# Minibinder mutations against a KAP NTPase domain-containing protein

The target is a KAP NTPase domain-containing protein from Bacillota.

Target sequence: MAGNLKRVFPGGNTSEGFYSYYDYLIEHDANRIFVIKGGPGVGKSSMMKKIGHEMVKKGYDVEFHHCSSDNNSIDGIVIPKLKIAMVDGTAPHIVDPKNPGAVDEIIHLGDYWDLEKMEANKEEILKSNKEVGRLFQRAYKFLRASRPVVEDIIDKYKEAMDFGKVNMQTLELIDEVFKNVDVREKVGKERHLFGSAITPNGYVEYTDTILNNIERIYYIKGDMGTGKSTLLEKIYKEAILRGLDVEVYHTPLIPQKIETILIEGINVAFTISNMYTQNNYKTVDLDEYINGDIIDKYNEEIDYDKKMLNELLKQAILNINKAKKEHDVMEKYYIPNMDFEEIEKCRQEILNRILTYER

Starting binder: RRRRTPDEIEDAFEQFLQRFRRNRRDGGDDDEDDAEDLRSAFRQFLSQLDDDDDDDDARQILRALFNQFLANNDLLIILLIQSI

Predicted complex (target, then binder):
Amino acid sequence: MAGNLKRVFPGGNTSEGFYSYYDYLIEHDANRIFVIKGGPGVGKSSMMKKIGHEMVKKGYDVEFHHCSSDNNSIDGIVIPKLKIAMVDGTAPHIVDPKNPGAVDEIIHLGDYWDLEKMEANKEEILKSNKEVGRLFQRAYKFLRASRPVVEDIIDKYKEAMDFGKVNMQTLELIDEVFKNVDVREKVGKERHLFGSAITPNGYVEYTDTILNNIERIYYIKGDMGTGKSTLLEKIYKEAILRGLDVEVYHTPLIPQKIETILIEGINVAFTISNMYTQNNYKTVDLDEYINGDIIDKYNEEIDYDKKMLNELLKQAILNINKAKKEHDVMEKYYIPNMDFEEIEKCRQEILNRILTYER
Amino acid sequence: RRRRTPDEIEDAFEQFLQRFRRNRRDGGDDDEDDAEDLRSAFRQFLSQLDDDDDDDDARQILRALFNQFLANNDLLIILLIQSI
């Protein structure tokens, strides 16, 4: 029976610029981390995907860690049961071995680039690299500008909310979820990632892959400022206190806010993702605690703020898309020199070494 | 069982859209409701695909088609704002 393939983002394009959760890729007590070195176009992502799919076919759960700047590319894979990771070690990911030989291992795919072609096109390559950087910086300016617009909307909803009722709802959820769960004599571990990202293809979400086999999914409904992230934070902190491990998935624009909590050990999840508006388990609707008389005074300002936010996010995504297209132009100077047979041998060697960790 | 061809994947996506449009005429009245309903329906559509299909690429192609559809209909940014 095949394992599950979970898709996540270890970093994101956010209102704070690029935001990284790469430290949460895998635990320090991992059995092995294969750091794949090689330049653009040598087949690192493709090789990792092939290995990941083969392990899924063998019945292992696998995580694909997607690049938020190219969501069709992956920066790594994780096989949690074997405590093994493979990661793209090329800058800007900057994943160098921390425990060389013992846990971390560098795998070289070699330099298959046509150096004469690259030297002949040096000016164009350098020009494209500058333009890619300029376009990302422009996108980040639009993302940063969106933050105060979001905060203006949030402030209005906060004025209208009955947070006493939100607190009571939070306590009811904690009681319901944990009443039959023994407190464990350990400190719960927390792991922070993104389940969605702002990418060259716009807003991409993989929450359904993260929650694929979860029995109890609580959908937390509410507008900005209704207390969704605070409610989720209180629940996951409660799980940690009880010795349960938690995965915390953050929102793509505001990386401090929580989108999804997964408590795999008790098969429970909480999400604000509207993939789950028609969820067969439970919906918790925080909009029920909005004072309509108060919020209605702000309808015109909220509508204006949302239109402004729409334009800022649209421009950010446009510039990220342009940066990806410019990067693709530069990358064409690297791709033609792949050595398929050498890469396939490397893939087989790595796969065989991964399988030595089966128990 | 055999893997889906690219044409079969595109046909499945078009059939999904046709089912959504038929059901939509009985409800929903603005872009924000459409975006929310469409996203939830797409998740259910993906969950109903045959688990024997070992081609994860088919699901990824469907996600790409869906995102392109959302972008072309000005719904993608609405969904991003709703995620806040």

All structures and outcomes here are computed predictions about the binding interface, not measurements.

## Binder helices 2 and 4

Q: Binder Leu80, in helix 4, packs against target Ile198, Tyr203 and Leu313. In helix 2, Gln44 grazes target Gln278 and Glu32 has no steady partner. What affinity change is expected from p.Glu32Gln, p.Gln44Ser and p.Leu80Phe together?

A: A large predicted decrease. Phe80 keeps the same neighbours, but the binder shifts and its Gln60 loses target Arg7. The ring may be too bulky, though the mutant does not isolate it. The starting design remains our template.

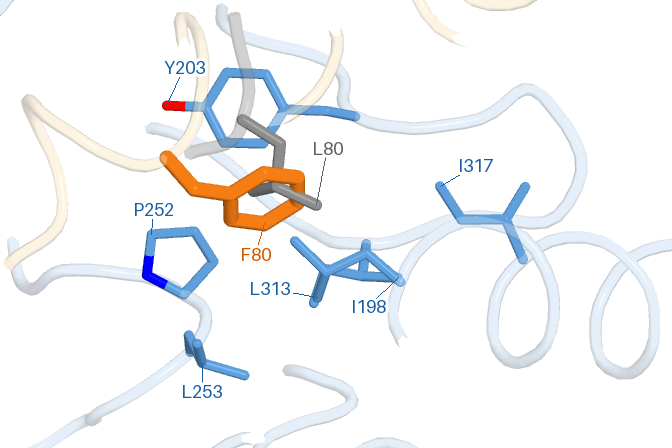
Binder p.Leu80Phe near target Ile198, Tyr203 and Leu313, with the old side chain gray, the new one orange and target residues blue. In every panel, a dashed line is a polar contact in that particular model; the text follows the consensus of the predictions, so the two can differ.

Q: Glu36 lies against target Asn274 and Thr277, Ser40 hydrogen-bonds to the backbone of target Met275 and Gln278, and Leu76 touches target Gly202 and Tyr203. With p.Glu36Val, p.Ser40His and p.Leu76Val, does the binder hold on as well?

A: No, its predicted hold is far weaker. His40 rests on Gln278 without the backbone bonds, Val36 loses Thr277, and Val76 no longer reaches Tyr203. Any of these losses could matter.

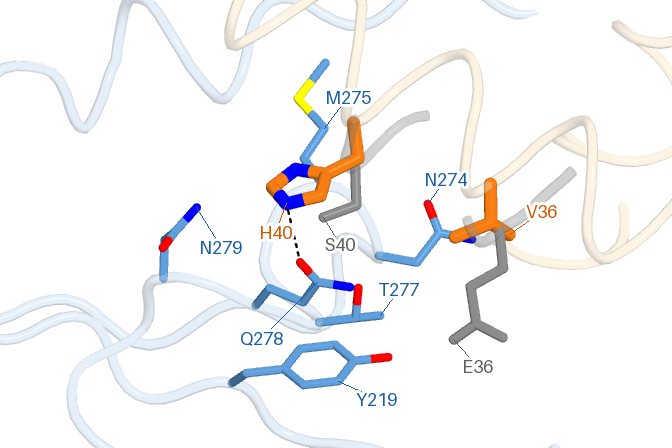
Binder p.Ser40His and p.Glu36Val beside target Asn274, Met275, Thr277 and Gln278.

Q: Ser83, near the end of helix 4, sits against target Tyr203. Is p.Ser83Trp affinity-enhancing, affinity-reducing or neutral?

A: Strongly affinity-reducing, by prediction. The binder cannot be placed reliably on the target, which suggests there is no room here for an indole ring.

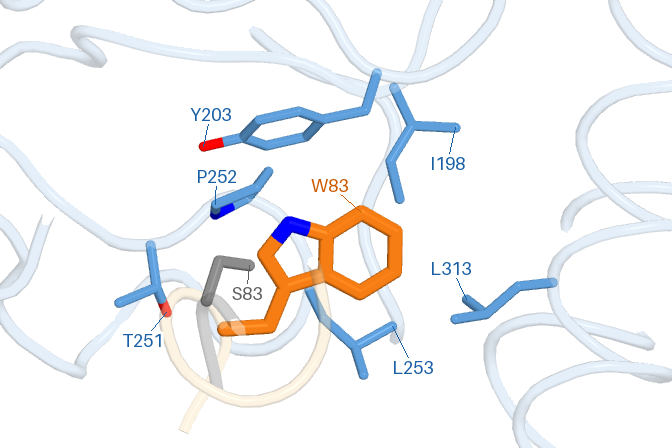
Binder p.Ser83Trp among target Ile198, Tyr203, Pro252 and Leu253.

Q: Ile77 and Ile81 share target Asn310 and Leu313, and also touch Lys314 and Leu309 respectively. Glu36 meets target Asn274 and Thr277. If we can afford only improvements, does p.Glu36Tyr with p.Ile77Met and p.Ile81Trp qualify?

A: It doesn't; predicted binding goes down. Tyr36 hydrogen-bonds to target Tyr219, Met77 adds Ile317, and Trp81 reaches Met224 and Lys306. Yet Trp81 loses Leu313 and Tyr36 loses Asn274, so the longer reach may come at the expense of fit.

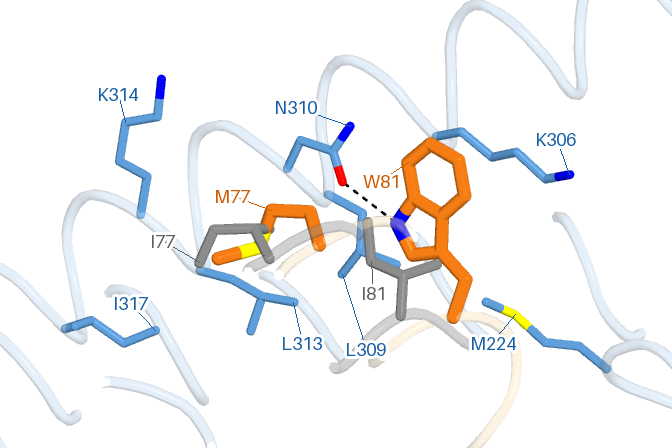
Binder p.Ile81Trp and p.Ile77Met along target Leu309, Asn310, Leu313 and Ile317.

## Helix 2 and the loop around target Met275

Q: Arg43 packs against target Asp208, Met275 and Tyr276 and bonds to the backbone of Met275 and Gln278. Gln44 brushes Gln278, while Leu80 meets target Ile198, Tyr203 and Leu313. What should we expect of p.Arg43Met, p.Gln44Leu and p.Leu80Val?

A: A large drop in predicted affinity. Met43 touches only Met275, Leu44 finds no steady partner, Val80 loses Ile198, and the binder shifts. Lost hydrogen bonds and thinner hydrophobic packing are both plausible causes.

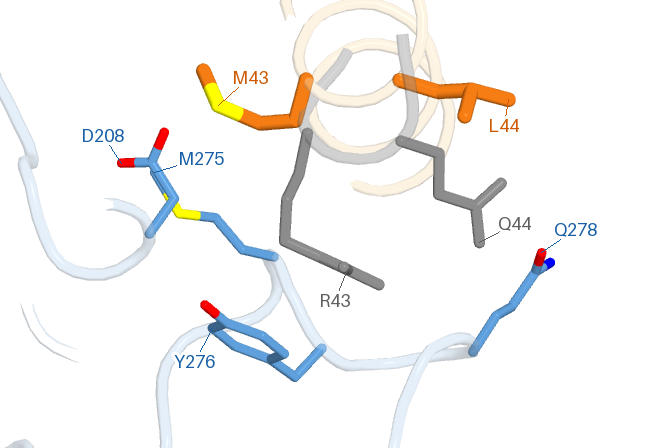
Binder p.Arg43Met and p.Gln44Leu near target Asp208, Met275, Tyr276 and Gln278.

Q: Glu36 rests on target Asn274 and Thr277, Ser40 bonds to that loop's backbone, and Ser47 has no steady contact. Does the grip survive p.Glu36Thr, p.Ser40Ala and p.Ser47Gln?

A: Yes, and it is predicted to tighten. Thr36 keeps both neighbours and adds a hydrogen bond to Asn274. Ala40 only skims the loop, and Gln47 stays free of it. Compact side chains may let the helix settle better, but no single mutation can take the credit. All three enter the template.

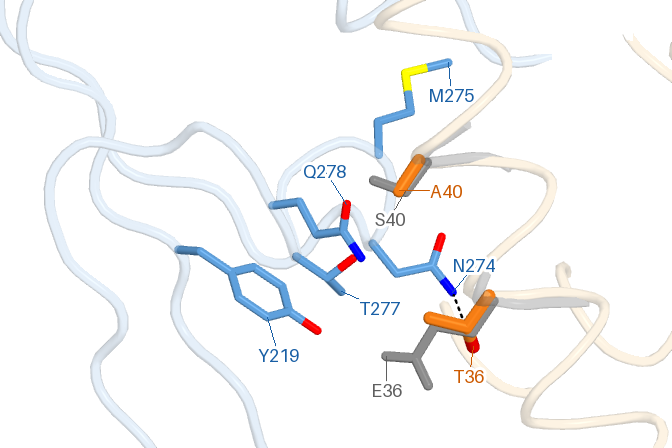
Binder p.Ser40Ala and p.Glu36Thr facing target Asn274, Met275, Thr277 and Gln278.

Q: Ala40 now lightly touches target Asn274, Met275 and Thr277. How would you classify p.Ala40Thr?

A: As affinity-reducing in the prediction. Thr40 hydrogen-bonds to Thr277 and the Asn274 backbone, and packs against Gln278. Those gains do not explain the decline; perhaps a branched side chain crowds the loop. Ala40 stays.

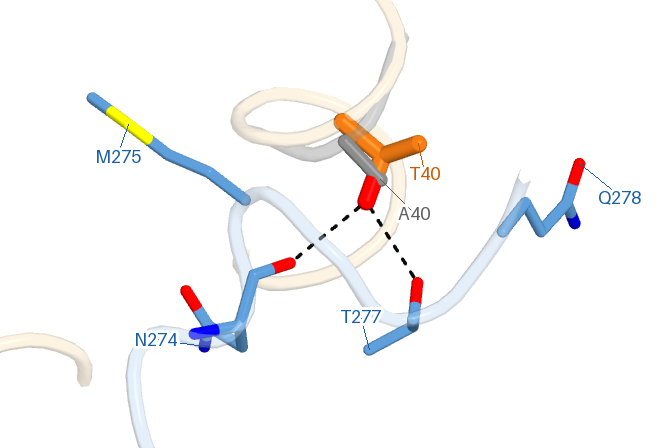
Binder p.Ala40Thr beside target Asn274, Thr277 and Gln278.

## Helices 3 and 4

Q: Ile81 packs against Leu309, Asn310 and Leu313 on a target helix. On a budget reserved for tighter binders, does p.Ile81Met earn a place?

A: No, modelled binding falls. Met81 trades Leu313 for Lys306, much as Trp81 did. Isoleucine's shape seems better suited to the two target leucines.

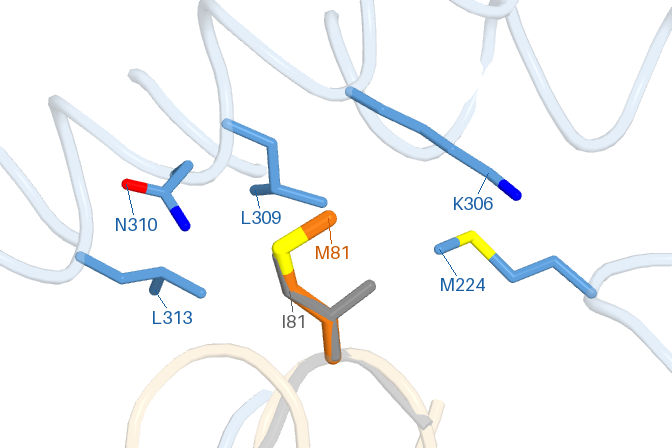
Binder p.Ile81Met near target Lys306, Leu309, Asn310 and Leu313.

Q: Gln60, in helix 3, packs against target Arg7 and hydrogen-bonds to it. Leu80 and Ile81 share target Leu313. Which way does affinity move with p.Gln60Thr, p.Leu80Met and p.Ile81Val?

A: It is predicted to fall sharply. Thr60 keeps the bond but not the packing, and Met80 keeps leucine's partners. Val81 retains only Leu309, while binder Leu79 and Ile84 lose target Tyr203 and Leu253 respectively. Looser packing along helix 4 probably contributes.

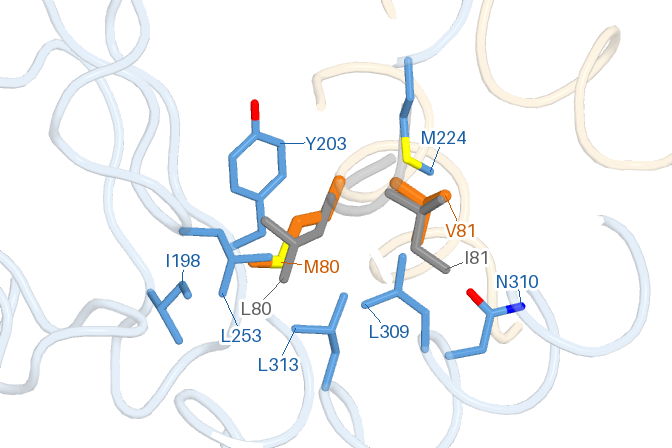
Binder p.Leu80Met and p.Ile81Val among target Ile198, Tyr203, Leu309 and Leu313.

Q: Ala71, in helix 3, makes no steady contact with the target. Does p.Ala71Asn hold on as well as the template?

A: Yes, about as well, according to the prediction. Asn71 also stays clear of the target, which probably explains the indifference, although binder Arg43 exchanges some partners. The template keeps Ala71.

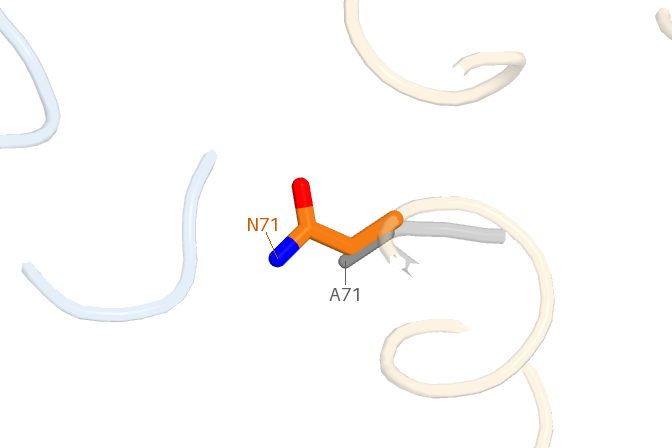
Binder p.Ala71Asn, with no target residue close enough to draw.

## Contacts with the target's Met275 loop and Tyr203 strand

Q: In this template, Arg43 bonds to the backbone of target Met275, Gln278 and Asn279. Gln60 engages target Arg7, and Leu79 lies against target Tyr203. Are p.Arg43His, p.Gln60Pro and p.Leu79Ile together enhancing, reducing or neutral?

A: Strongly reducing for predicted affinity. Ile79 keeps Tyr203, but His43 packs without the backbone bonds. Pro60 hardly reaches Arg7, and binder Asp56 loses its salt bridge to that arginine. Proline may also distort helix 3.

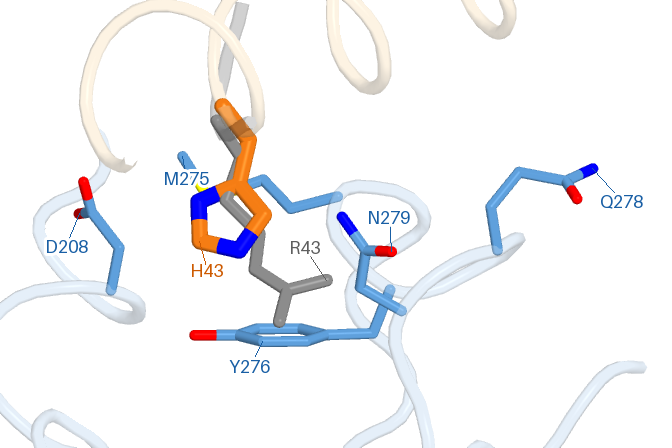
Binder p.Arg43His beside target Asp208, Met275, Tyr276 and Gln278.

Q: Thr36 bonds to target Asn274, loop residue Asp53 grazes target Ala2 and Lys57, and Leu80 meets target Ile198, Tyr203 and Leu313. Would p.Thr36Gln with p.Asp53Phe and p.Leu80Phe make a shortlist of improvements?

A: It wouldn't; predicted binding drops steeply. No dependable binding arrangement emerges, so contacts cannot tell us why. Phe80 is a suspect, since it appears in the earlier mutant that shifted, but again it has company.

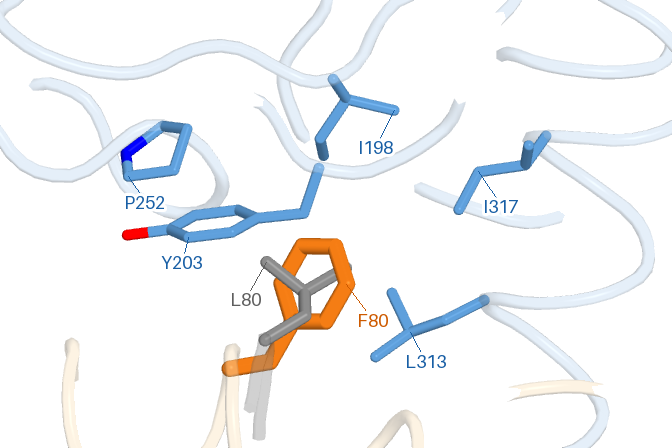
Binder p.Leu80Phe near target Ile198, Tyr203, Pro252 and Leu313.

Q: Arg43 both bonds to the target loop's backbone and packs against Met275 and Tyr276. What affinity change is expected from p.Arg43Leu alone?

A: A predicted decrease. Leu43 packs against target Asp208, Met275 and Tyr276 but makes no hydrogen bonds, a loss shared with Met43 and His43. Arginine's long reach and hydrogen-donating tip appear to be what this loop favors.

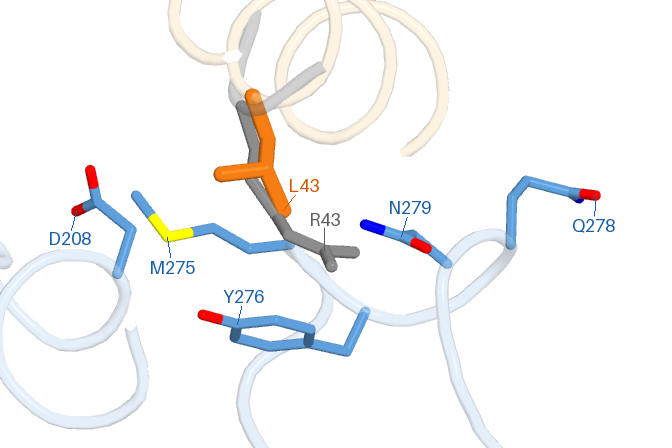
Binder p.Arg43Leu near target Asp208, Met275, Tyr276 and Asn279.

Q: Arg39, one turn earlier in helix 2, forms a salt bridge with target Glu205 and packs against Asn274 and Met275. Does p.Arg39Ser keep as firm a hold?

A: Yes, and a firmer one is predicted. Ser39 gives up the salt bridge, keeps Asn274 and hydrogen-bonds to the Met275 backbone. A short polar residue bonding close to the loop may be worth more than a flexible charge pair. This mutation joins the template.

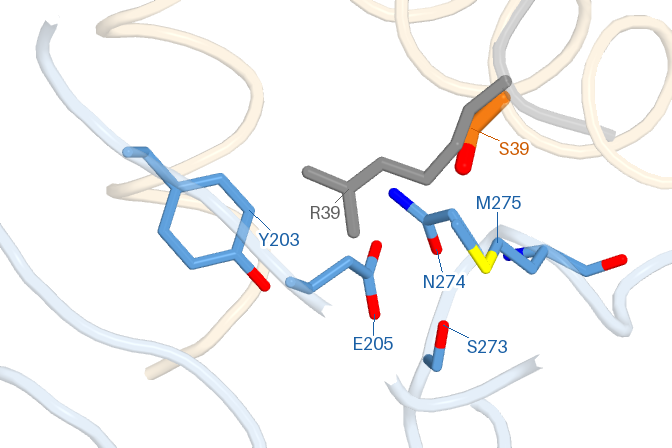
Binder p.Arg39Ser near target Glu205, Asn274 and Met275.

## What the target asks of a binder

The best design overall carries p.Glu36Thr, p.Arg39Ser, p.Ser40Ala and p.Ser47Gln. It is predicted to bind better than the start, with a confidently modelled interface.

Final binder: RRRRTPDEIEDAFEQFLQRFRRNRRDGGDDDEDDATDLSAAFRQFLQQLDDDDDDDDARQILRALFNQFLANNDLLIILLIQSI

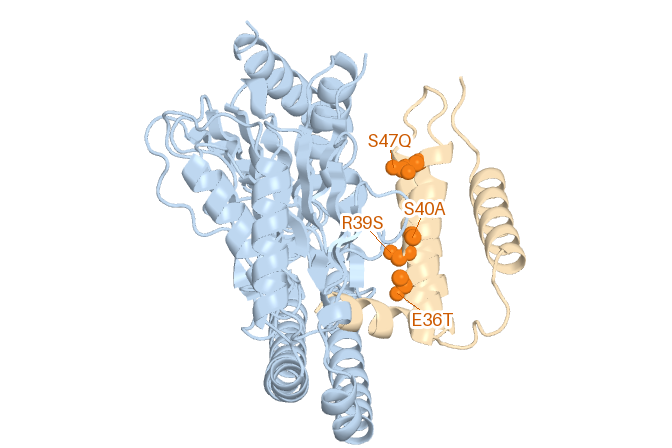
The whole final complex, with the target pale blue, the binder pale orange and side chains that differ from the start as orange spheres.

Against the target loop from Asn274 to Asn279, the predictions favor compact residues at binder positions 36, 39 and 40, plus Arg43 to bond with the backbone. Ser39, Ala40 and Arg43 each beat an alternative in a single comparison; Thr36 is supported only in combination.

In helix 3, the favored design keeps Asp56 and Gln60 at target Arg7, Arg63 at Asp208, and Asn67 at the Tyr203 backbone, though none was tested alone.

Along helix 4, the predictions favor aliphatic side chains: Leu76, Leu79 and Leu80 around target Tyr203, and Ile77 and Ile81 against Leu313. Every replacement of Leu80 fares far worse, although always alongside other mutations.

They argue against tryptophan at 83, methionine at 81, threonine at 40, and trading away the hydrogen bonds of Arg43. On this target, additional contacts alone do not guarantee tighter predicted binding.